Nanobody swaps against a YbjN domain-containing protein

The target is a YbjN domain-containing protein from Robiginitomaculum sp.

Target sequence: MILALFLVTGALPTLAESTAETKLYRGLSMDDLAETLLLEGLRFVQVPIDGKGMVANQRFDVSDGVEWSVLGYDCENKDGCSEVQLRSVFRDAAAQDVVLSKLNDWNAANRFTRAYLGNGNAVILEMDIYLHGGQSLKNIREQITIWRQSVRRFSTSMSSDES

Starting nanobody, numbered sequentially like the target: QVQLVESGGGLVQAGGSLRLSCAASERNLDDYTLGWFRQAPGKEREFVAAIIWSGGYTDYADSVKGRFTISRDNNKNTISLQMNSLKPEDTAVYYCAAGDIALFGVRPSDVDHWGQGTQVTVSS

Co-folded model of the target and the binder:
């Protein structure tokens, strides 16, 4: 329930603050995450995980051209998950030493994300959003925008077609 | 580096039961989805069941729902597949599989590590 009308007493239309726009989120439920992603035009399938939250993306149909997932951590409080990780997994047949050099170059040249070699031939790109101190929904959405730009650029940089 | 070793396969009559096990060499499986695929002669490898190691969420192919149960043992780093009410069409080589937690899925291309397989034969 939004009771924000009682908190906004200034009353000029040009001062049309919304308490939803100024609300600080110290956590997000998986429902809230799915809604936030839908506002960005992204459809994710929610996968319940006992003890953790996850929004699985294997059936996700979006215009990004790159599959990625959202994982929730620290989800035992009523405000939802206070830690959120954006994660994409790439499989590449290139030699591991070449991949490691590309990952080092990416990490040296790019902020906000981290890239590393996972198990097998998997390459992992991740970004974390930490909510414990509170963030506005706008700031959370801006971080999702940074992630989406990063994952598309990373996917292009990892393409073996350019070598 | 994850090694997967299956056991428990064999010959069983239709309507019978078998329990497969898969031991994983990796000690920290928190970032993994583990599961079972199967391959009958002349067919493609198909999804059977999966479990997200952290939290224990499970999923099943429609053909085995209600008959098969996937489970994990945190202390032994194993998953198991309890197969009940077995049918001749369940005859296949069963493969243990592991992949990234974010790719909990039914696609063999998402699997990073395969076991060697164990034969299950269901006679009529």
């Amino acid at each position: 329930m939004i009771l924000a009308l009682f908190l906004v007493t200034g009353a000029l239309p040009t001062l049309a603050e919304s308490t939803a726009e100024t609300k600080l989120y110290r956590g997000l439920s998986m429902d809230d995450l799915a809604e936030t992603l839908l506002l960005e035009g992204l459809r994710f399938v929610q996968v319940p995980i006992d003890g953790k939250g996850m929004v699985a993306n294997q059936r996700f149909d979006v215009s990004d051209g790159v599959e990625w997932s959202v994982l929730g951590y620290d989800c035992e409080n009523k405000d939802g998950c206070s830690e959120v990780q954006l994660r994409s997994v790439f499989r590449d047949a290139a030699a591991q030493d070449v991949v490691l050099s590309k990952l080092n170059d990416w990490n040296a040249a790019n902020r906000f994300t981290r890239a590393y070699l996972g198990n097998g031939n998997a390459v992992i790109l991740e970004m974390d959003i930490y909510l414990h101190g509170g963030q506005s929904l706008k700031n959370i959405r801006e971080q999702i925008t940074i992630w989406r730009q990063s994952v598309r650029r990373f996917s292009t940089s990892m393409s073996s077609d350019e070598s | 580096q994850v090694q997967l070793v299956e056991s428990g396969g064999g010959l069983v009559q239709a309507g019978g039961s078998l329990r497969l096990s898969c031991a994983a060499s990796e000690r920290n499986l928190d970032d993994y989805t583990l599961g079972w695929f199967r391959q009958a002669p002349g067919k493609e490898r198909e999804f059977v069941a999966a479990i997200i190691w952290s939290g224990g969420y499970t999923d099943y192919a429609d053909s085995v729902k209600g008959r098969f149960t996937i489970s994990r043992d945190n202390n032994k780093n194993t998953i198991s597949l309890q197969m009940n009410s077995l049918k001749p069409e369940d005859t296949a080589v069963y493969y243990c599989a592991a992949g990234d937690i974010a790719l909990f899925g039914v696609r063999p291309s998402d699997v990073d590590h395969w076991g060697q397989g164990t034969q299950v034969t269901v006679s009529s």

Every structure here, and every gain or loss, is a computational estimate rather than a measurement.

1. What does D100E do in the nanobody's CDR3? The swap is predicted to be harmful. It keeps the negative charge and lengthens the side chain, but neither version docks convincingly, so contacts cannot explain the difference. The starting design remains the incumbent.

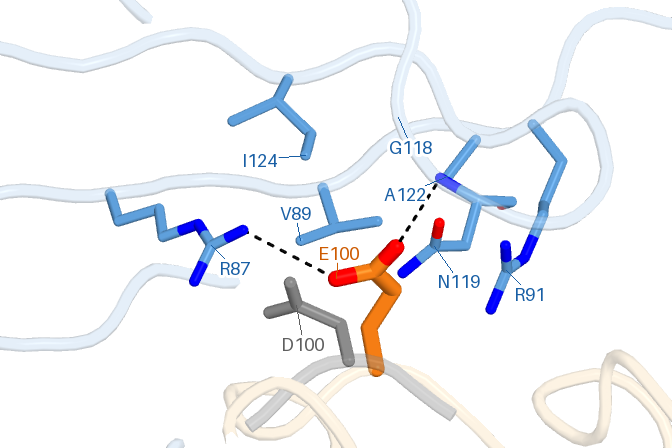
D100E near target R87, V89 and R91, with the old side chain gray, the new one orange and target residues blue. Throughout, dashed lines are the polar contacts of just the one model drawn; the text follows the consensus of the predictions, so the two can differ.

2. How does V106T, also in CDR3, compare? Predicted affinity increases, and this becomes the incumbent. Threonine trades a methyl group for a hydroxyl, and the nanobody now has a credible pose. T106 makes no lasting target contact, so the benefit may be indirect.

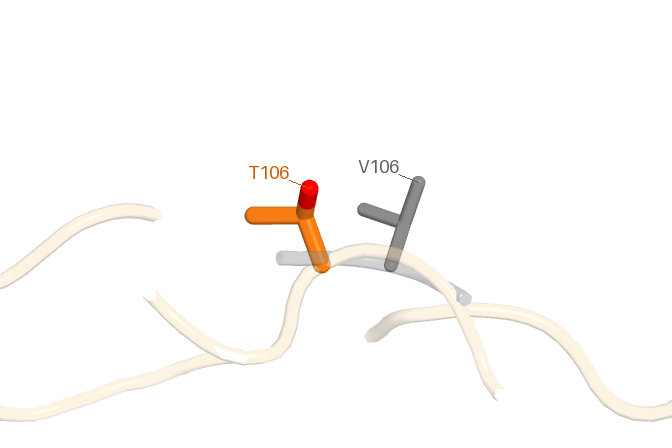
V106T, with no target residue near enough to draw.

3. What happens when D31N and Y32F in CDR1 join F104K in CDR3? The modelled interface improves, and all three swaps carry forward. N31 now grazes target Y73 and R87. F32 still packs against target N119, without tyrosine's hydrogen bond. F104 lay against target V47 and A56, whereas K104 only brushes V45 and Q58. Elsewhere, binder I101 gains packing with target R87, and binder D112 and H113 with N119. This trial cannot apportion the credit.

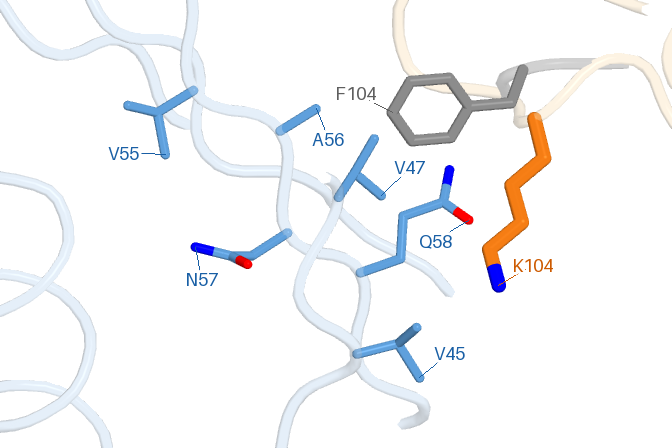
F104K among target V45, V47, A56 and Q58.

4. What comes of reversing just one of those swaps, with K104F? The result is expected to be a much weaker binder, and no reliable pose remains. Lysine therefore appears to matter in this background, although its faint contacts with target V45 and Q58 do not show why. K104 stays.

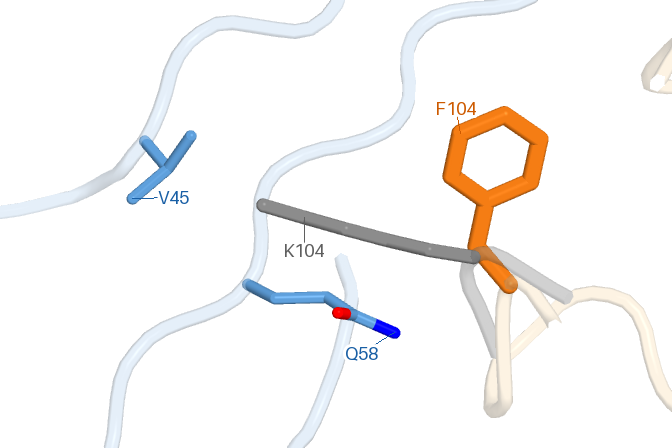
K104F overlaid on the earlier pose, beside target V45 and Q58.

5. How do S54D and Y57L fare together in CDR2? They are predicted to be strongly deleterious and are dropped. In the incumbent, S54 skims target M54 and Y57 rests on the loop residues V47 and P48; the variant has no dependable placement. Either the added charge or the lost ring could be responsible.

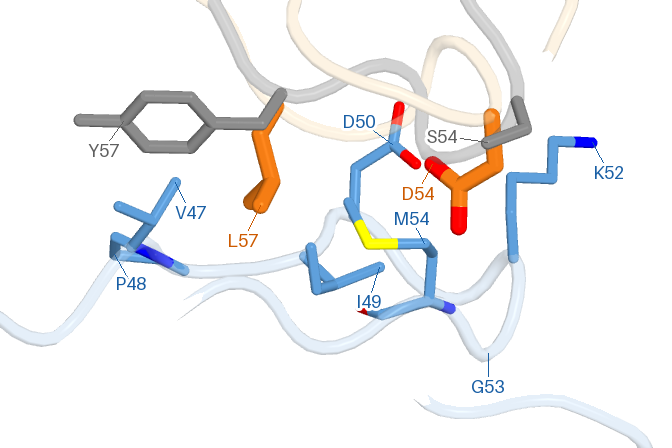
Y57L and S54D overlaid on the earlier pose, near target V47, P48 and M54.

6. What is the effect of I101M in CDR3? Predicted affinity decreases sharply, so isoleucine stays. I101 nestles against target M54, L71 and R87, while the methionine variant finds no convincing pose. Both side chains are hydrophobic, which suggests that this site prefers isoleucine's compact, branched shape.

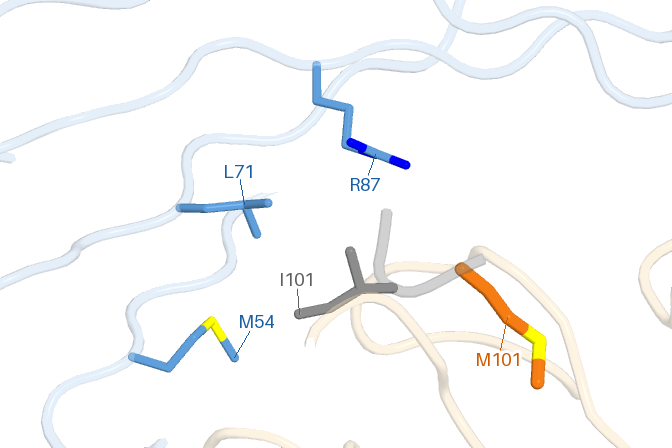
I101M overlaid on the earlier pose, with target M54, L71 and R87.

7. What about G55A in CDR2 with I101G? The modelled interface deteriorates badly, and the incumbent stands. Docking becomes uncertain. Glycine at 101 removes the side chain that met target M54, L71 and R87, while alanine adds a methyl where G55 passed near target I49, D50, K52 and M54. Lost packing is a plausible cause, but the swaps are not separated.

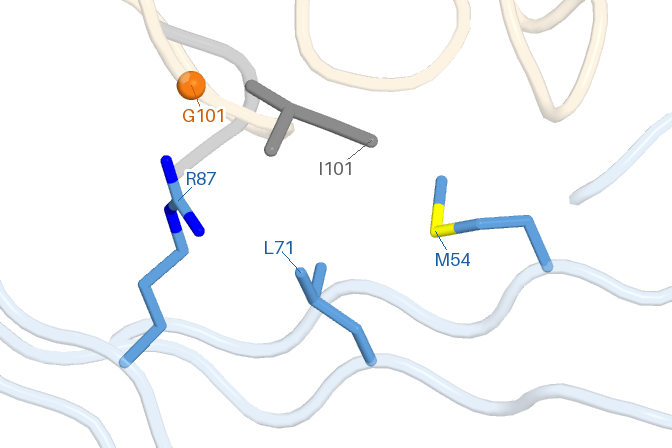
I101G overlaid on the earlier pose, with target M54, L71 and R87.

8. What follows from S54I in CDR2 and L103E in CDR3? The pair is predicted to be beneficial and gives a new incumbent. E103 keeps leucine's packing on target V89 and adds a salt bridge to R91 on the same strand, though it also approaches the like-charged target E67. I54 grazes target Y73, where serine grazed M54. The salt bridge is a likely contributor, but neither swap is tested alone.

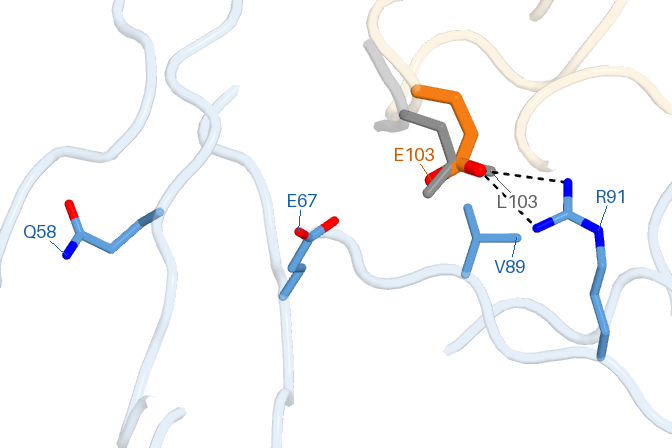
L103E with target E67, V89 and R91.

9. How does this incumbent respond to F32Y and K104F? A much weaker binder is expected, and both swaps are discarded. Y32 regains its hydrogen bond to target N119, and position 104 moves from brushing target V47 to brushing N57 and R59. The pose shifts, separating binder E103 from target E67 but costing binder S109 its backbone hydrogen bond to R91 and D112 its packing on N119. Trial 4 makes F104 a suspect, without clearing Y32.

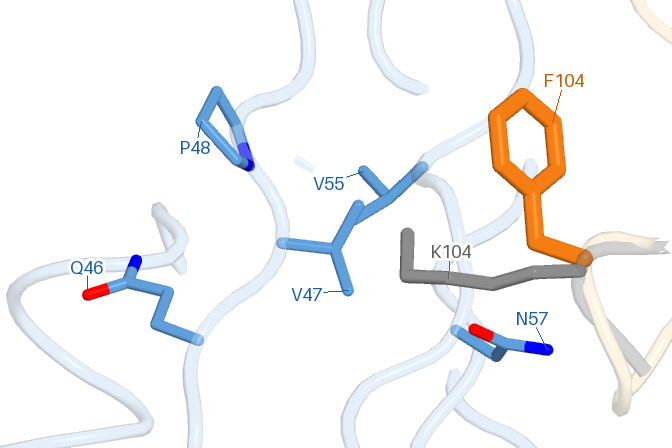
K104F near target V47, P48 and N57.

10. What does Y57I do by itself? It is predicted to be very harmful, leaving no trustworthy pose. Y57 has no persistent target contact in this incumbent, so contacts do not account for the loss, although the ring did meet target V47 and P48 earlier. Tyrosine is kept.

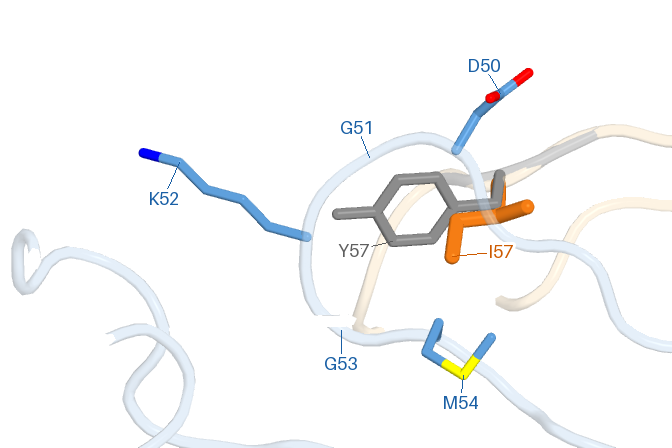
Y57I overlaid on the earlier pose, near target D50, K52 and M54.

11. Where do N31F in CDR1 and D112L in CDR3 lead? Predicted affinity falls steeply, and the incumbent is unchanged. F31 packs against target Y73, which asparagine only grazed. L112 meets target A122 but gives up aspartate's salt bridge to R91 and its packing on N119. The nanobody shifts, and binder H113 also leaves N119. The new hydrophobic contacts seem a poor exchange.

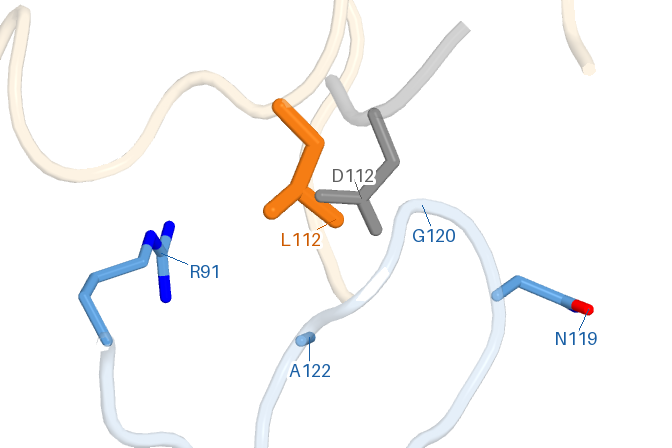
D112L among target R91, N119, G120 and A122.

12. How does the combination of I54L, Y57R and D112T perform? The modelled interface deteriorates greatly, so none is retained. L54 skims target Y73 just as isoleucine did. R57 gains a hydrogen bond to the backbone of target P48 and packs on I49. T112, however, only brushes R91, N119 and their neighbours. Binder E103 no longer sits near target E67, yet the missing salt bridge at 112 may outweigh these gains.

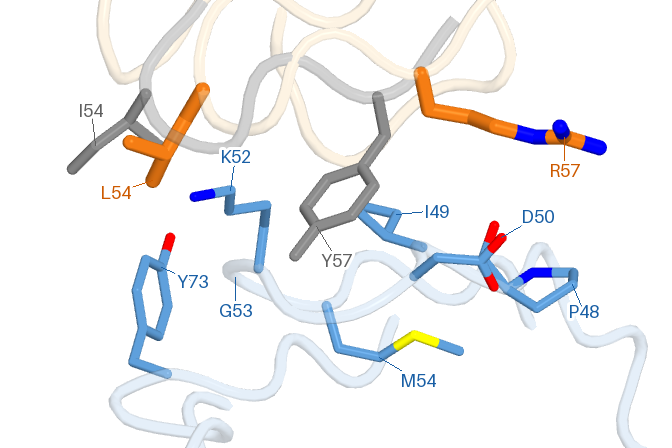
Y57R and I54L near target P48, I49 and Y73.

13. What does F32W change in CDR1? This swap is predicted to be highly deleterious, and F32 stays. Tryptophan packs against target N119 as phenylalanine does, but the pose moves, taking binder E103 away from target E67. Those contacts do not explain the loss; perhaps the larger ring disturbs the overall fit.

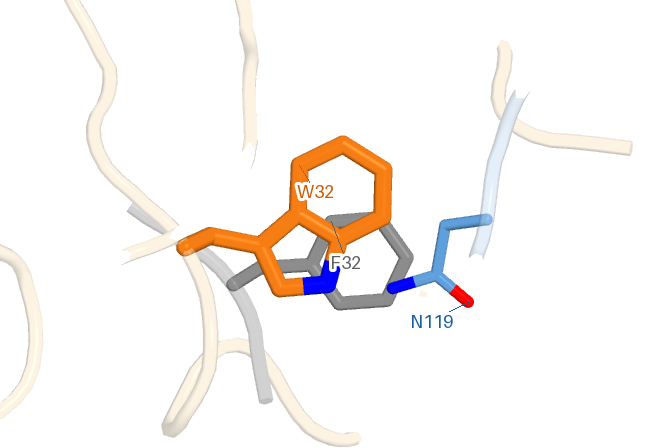
F32W beside target N119.

14. What results from F32L together with D100T and R107L in CDR3? The variant is expected to bind far more weakly and is set aside. It has no credible pose. In the incumbent, F32 leans on target N119, D100 pairs with target R87 and packs on V89, and R107 pairs with target E67. Neutral replacements cannot form those salt bridges, a plausible cause, though no swap is isolated.

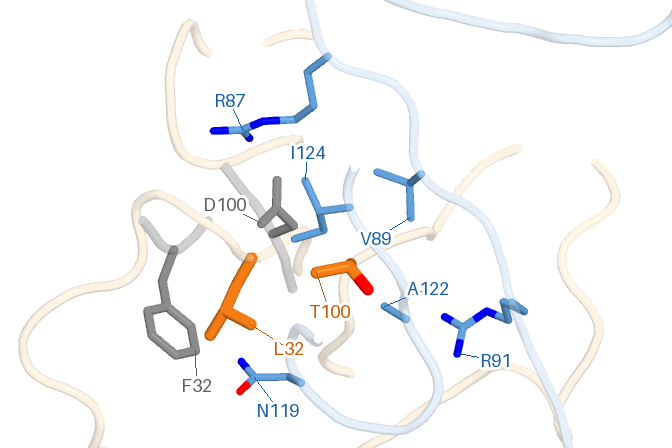
D100T and F32L near target R87, V89 and N119.

15. How do Y57D and D112S compare with the incumbent? Predicted affinity drops markedly, and both are rejected. Position 57 holds no steady contact before or after, while S112 loses aspartate's hold on target R91 and N119. The pose shifts, binder E103 leaves target E67, and binder S109 and H113 lose R91 and N119 respectively. The charge at 112 may again matter, but position 57 also proved sensitive alone.

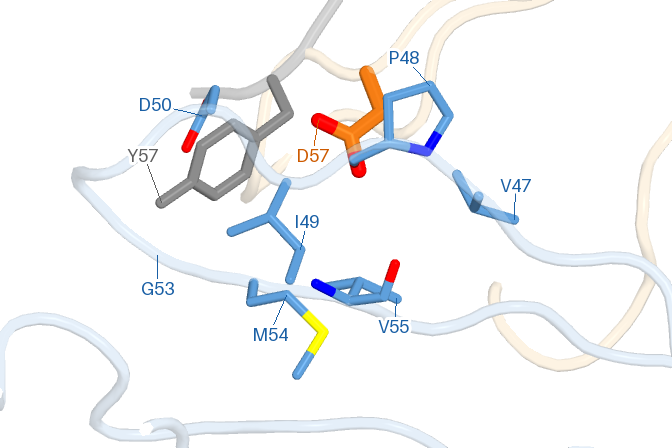
Y57D near target V47, P48 and D50.

16. What does H113T do at the end of CDR3? It is predicted to be helpful and becomes the incumbent. Histidine packed against target N119, whereas threonine hydrogen-bonds to it. The nanobody's N-terminus also engages: Q1 hydrogen-bonds to the backbone of target G120, and the backbone of V2 to N119. The smaller side chain may let these polar groups approach.

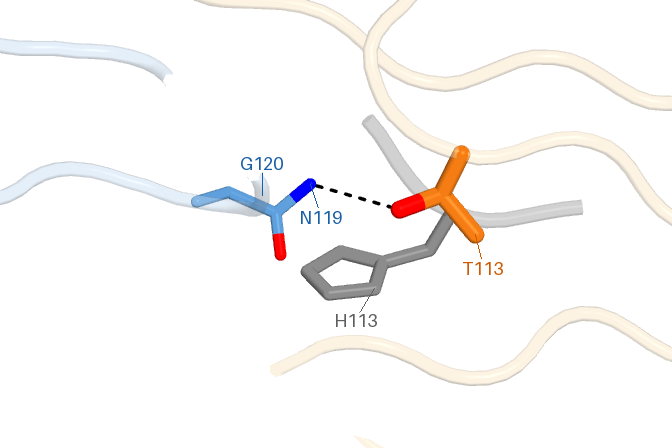
H113T with target N119 and G120.

17. What is the effect of D112Y next door? The modelled interface deteriorates severely, and D112 stays. Tyrosine packs on target N119 and G120, but the salt bridge to R91 disappears, as does binder T113's hydrogen bond to N119. This lone swap supports the inference from leucine, threonine and serine that the position favors a small acid.

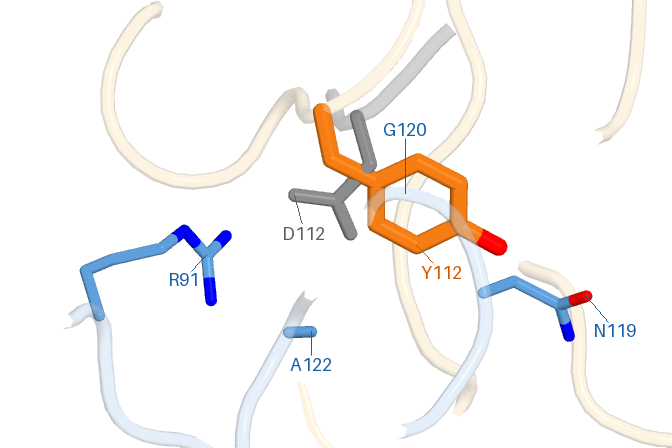
D112Y with target R91, N119, G120 and A122.

The best design is the incumbent from trial 16, carrying D31N, Y32F, S54I, L103E, F104K, V106T and H113T. It has a confidently modelled interface and is expected to be a far stronger binder than the start.

Final sequence: QVQLVESGGGLVQAGGSLRLSCAASERNLDNFTLGWFRQAPGKEREFVAAIIWIGGYTDYADSVKGRFTISRDNNKNTISLQMNSLKPEDTAVYYCAAGDIAEKGTRPSDVDTWGQGTQVTVSS

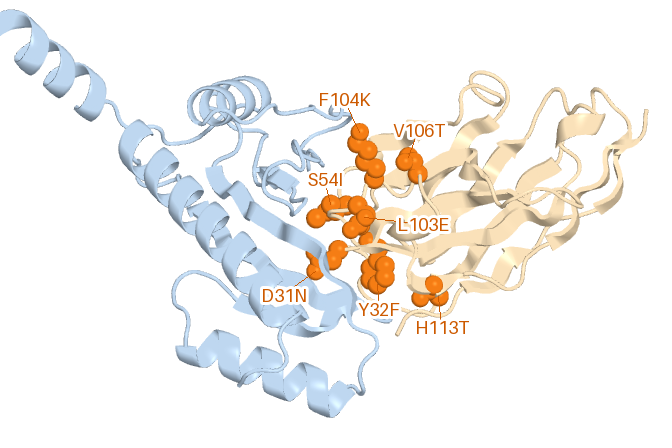
The final complex, with the target pale blue, the binder pale orange and side chains that differ from the start as orange spheres.

The predictions favor an acidic CDR3 facing the target's strand arginines: binder D100 pairs with R87, while E103 and D112 pair with R91. Around these bridges, D100 and E103 pack on target V89, branched I101 fits against L71 and R87, and the backbone of A102 hydrogen-bonds to S69. Target N119 and G120 suit a small hydrogen-bonding residue at binder 113, helped by Q1 and V2, with phenylalanine at 32 packing against N119. Tyrosine is preferred at binder 57, which finally rests on target V47 and P48. Lysine at 104 and threonine at 106 are favored for reasons the contacts leave unclear.

The predictions argue against removing the acid at 112, lengthening the one at 100, reshaping I101, replacing Y57, enlarging F32 or restoring F104, even when a swap offers a new local contact.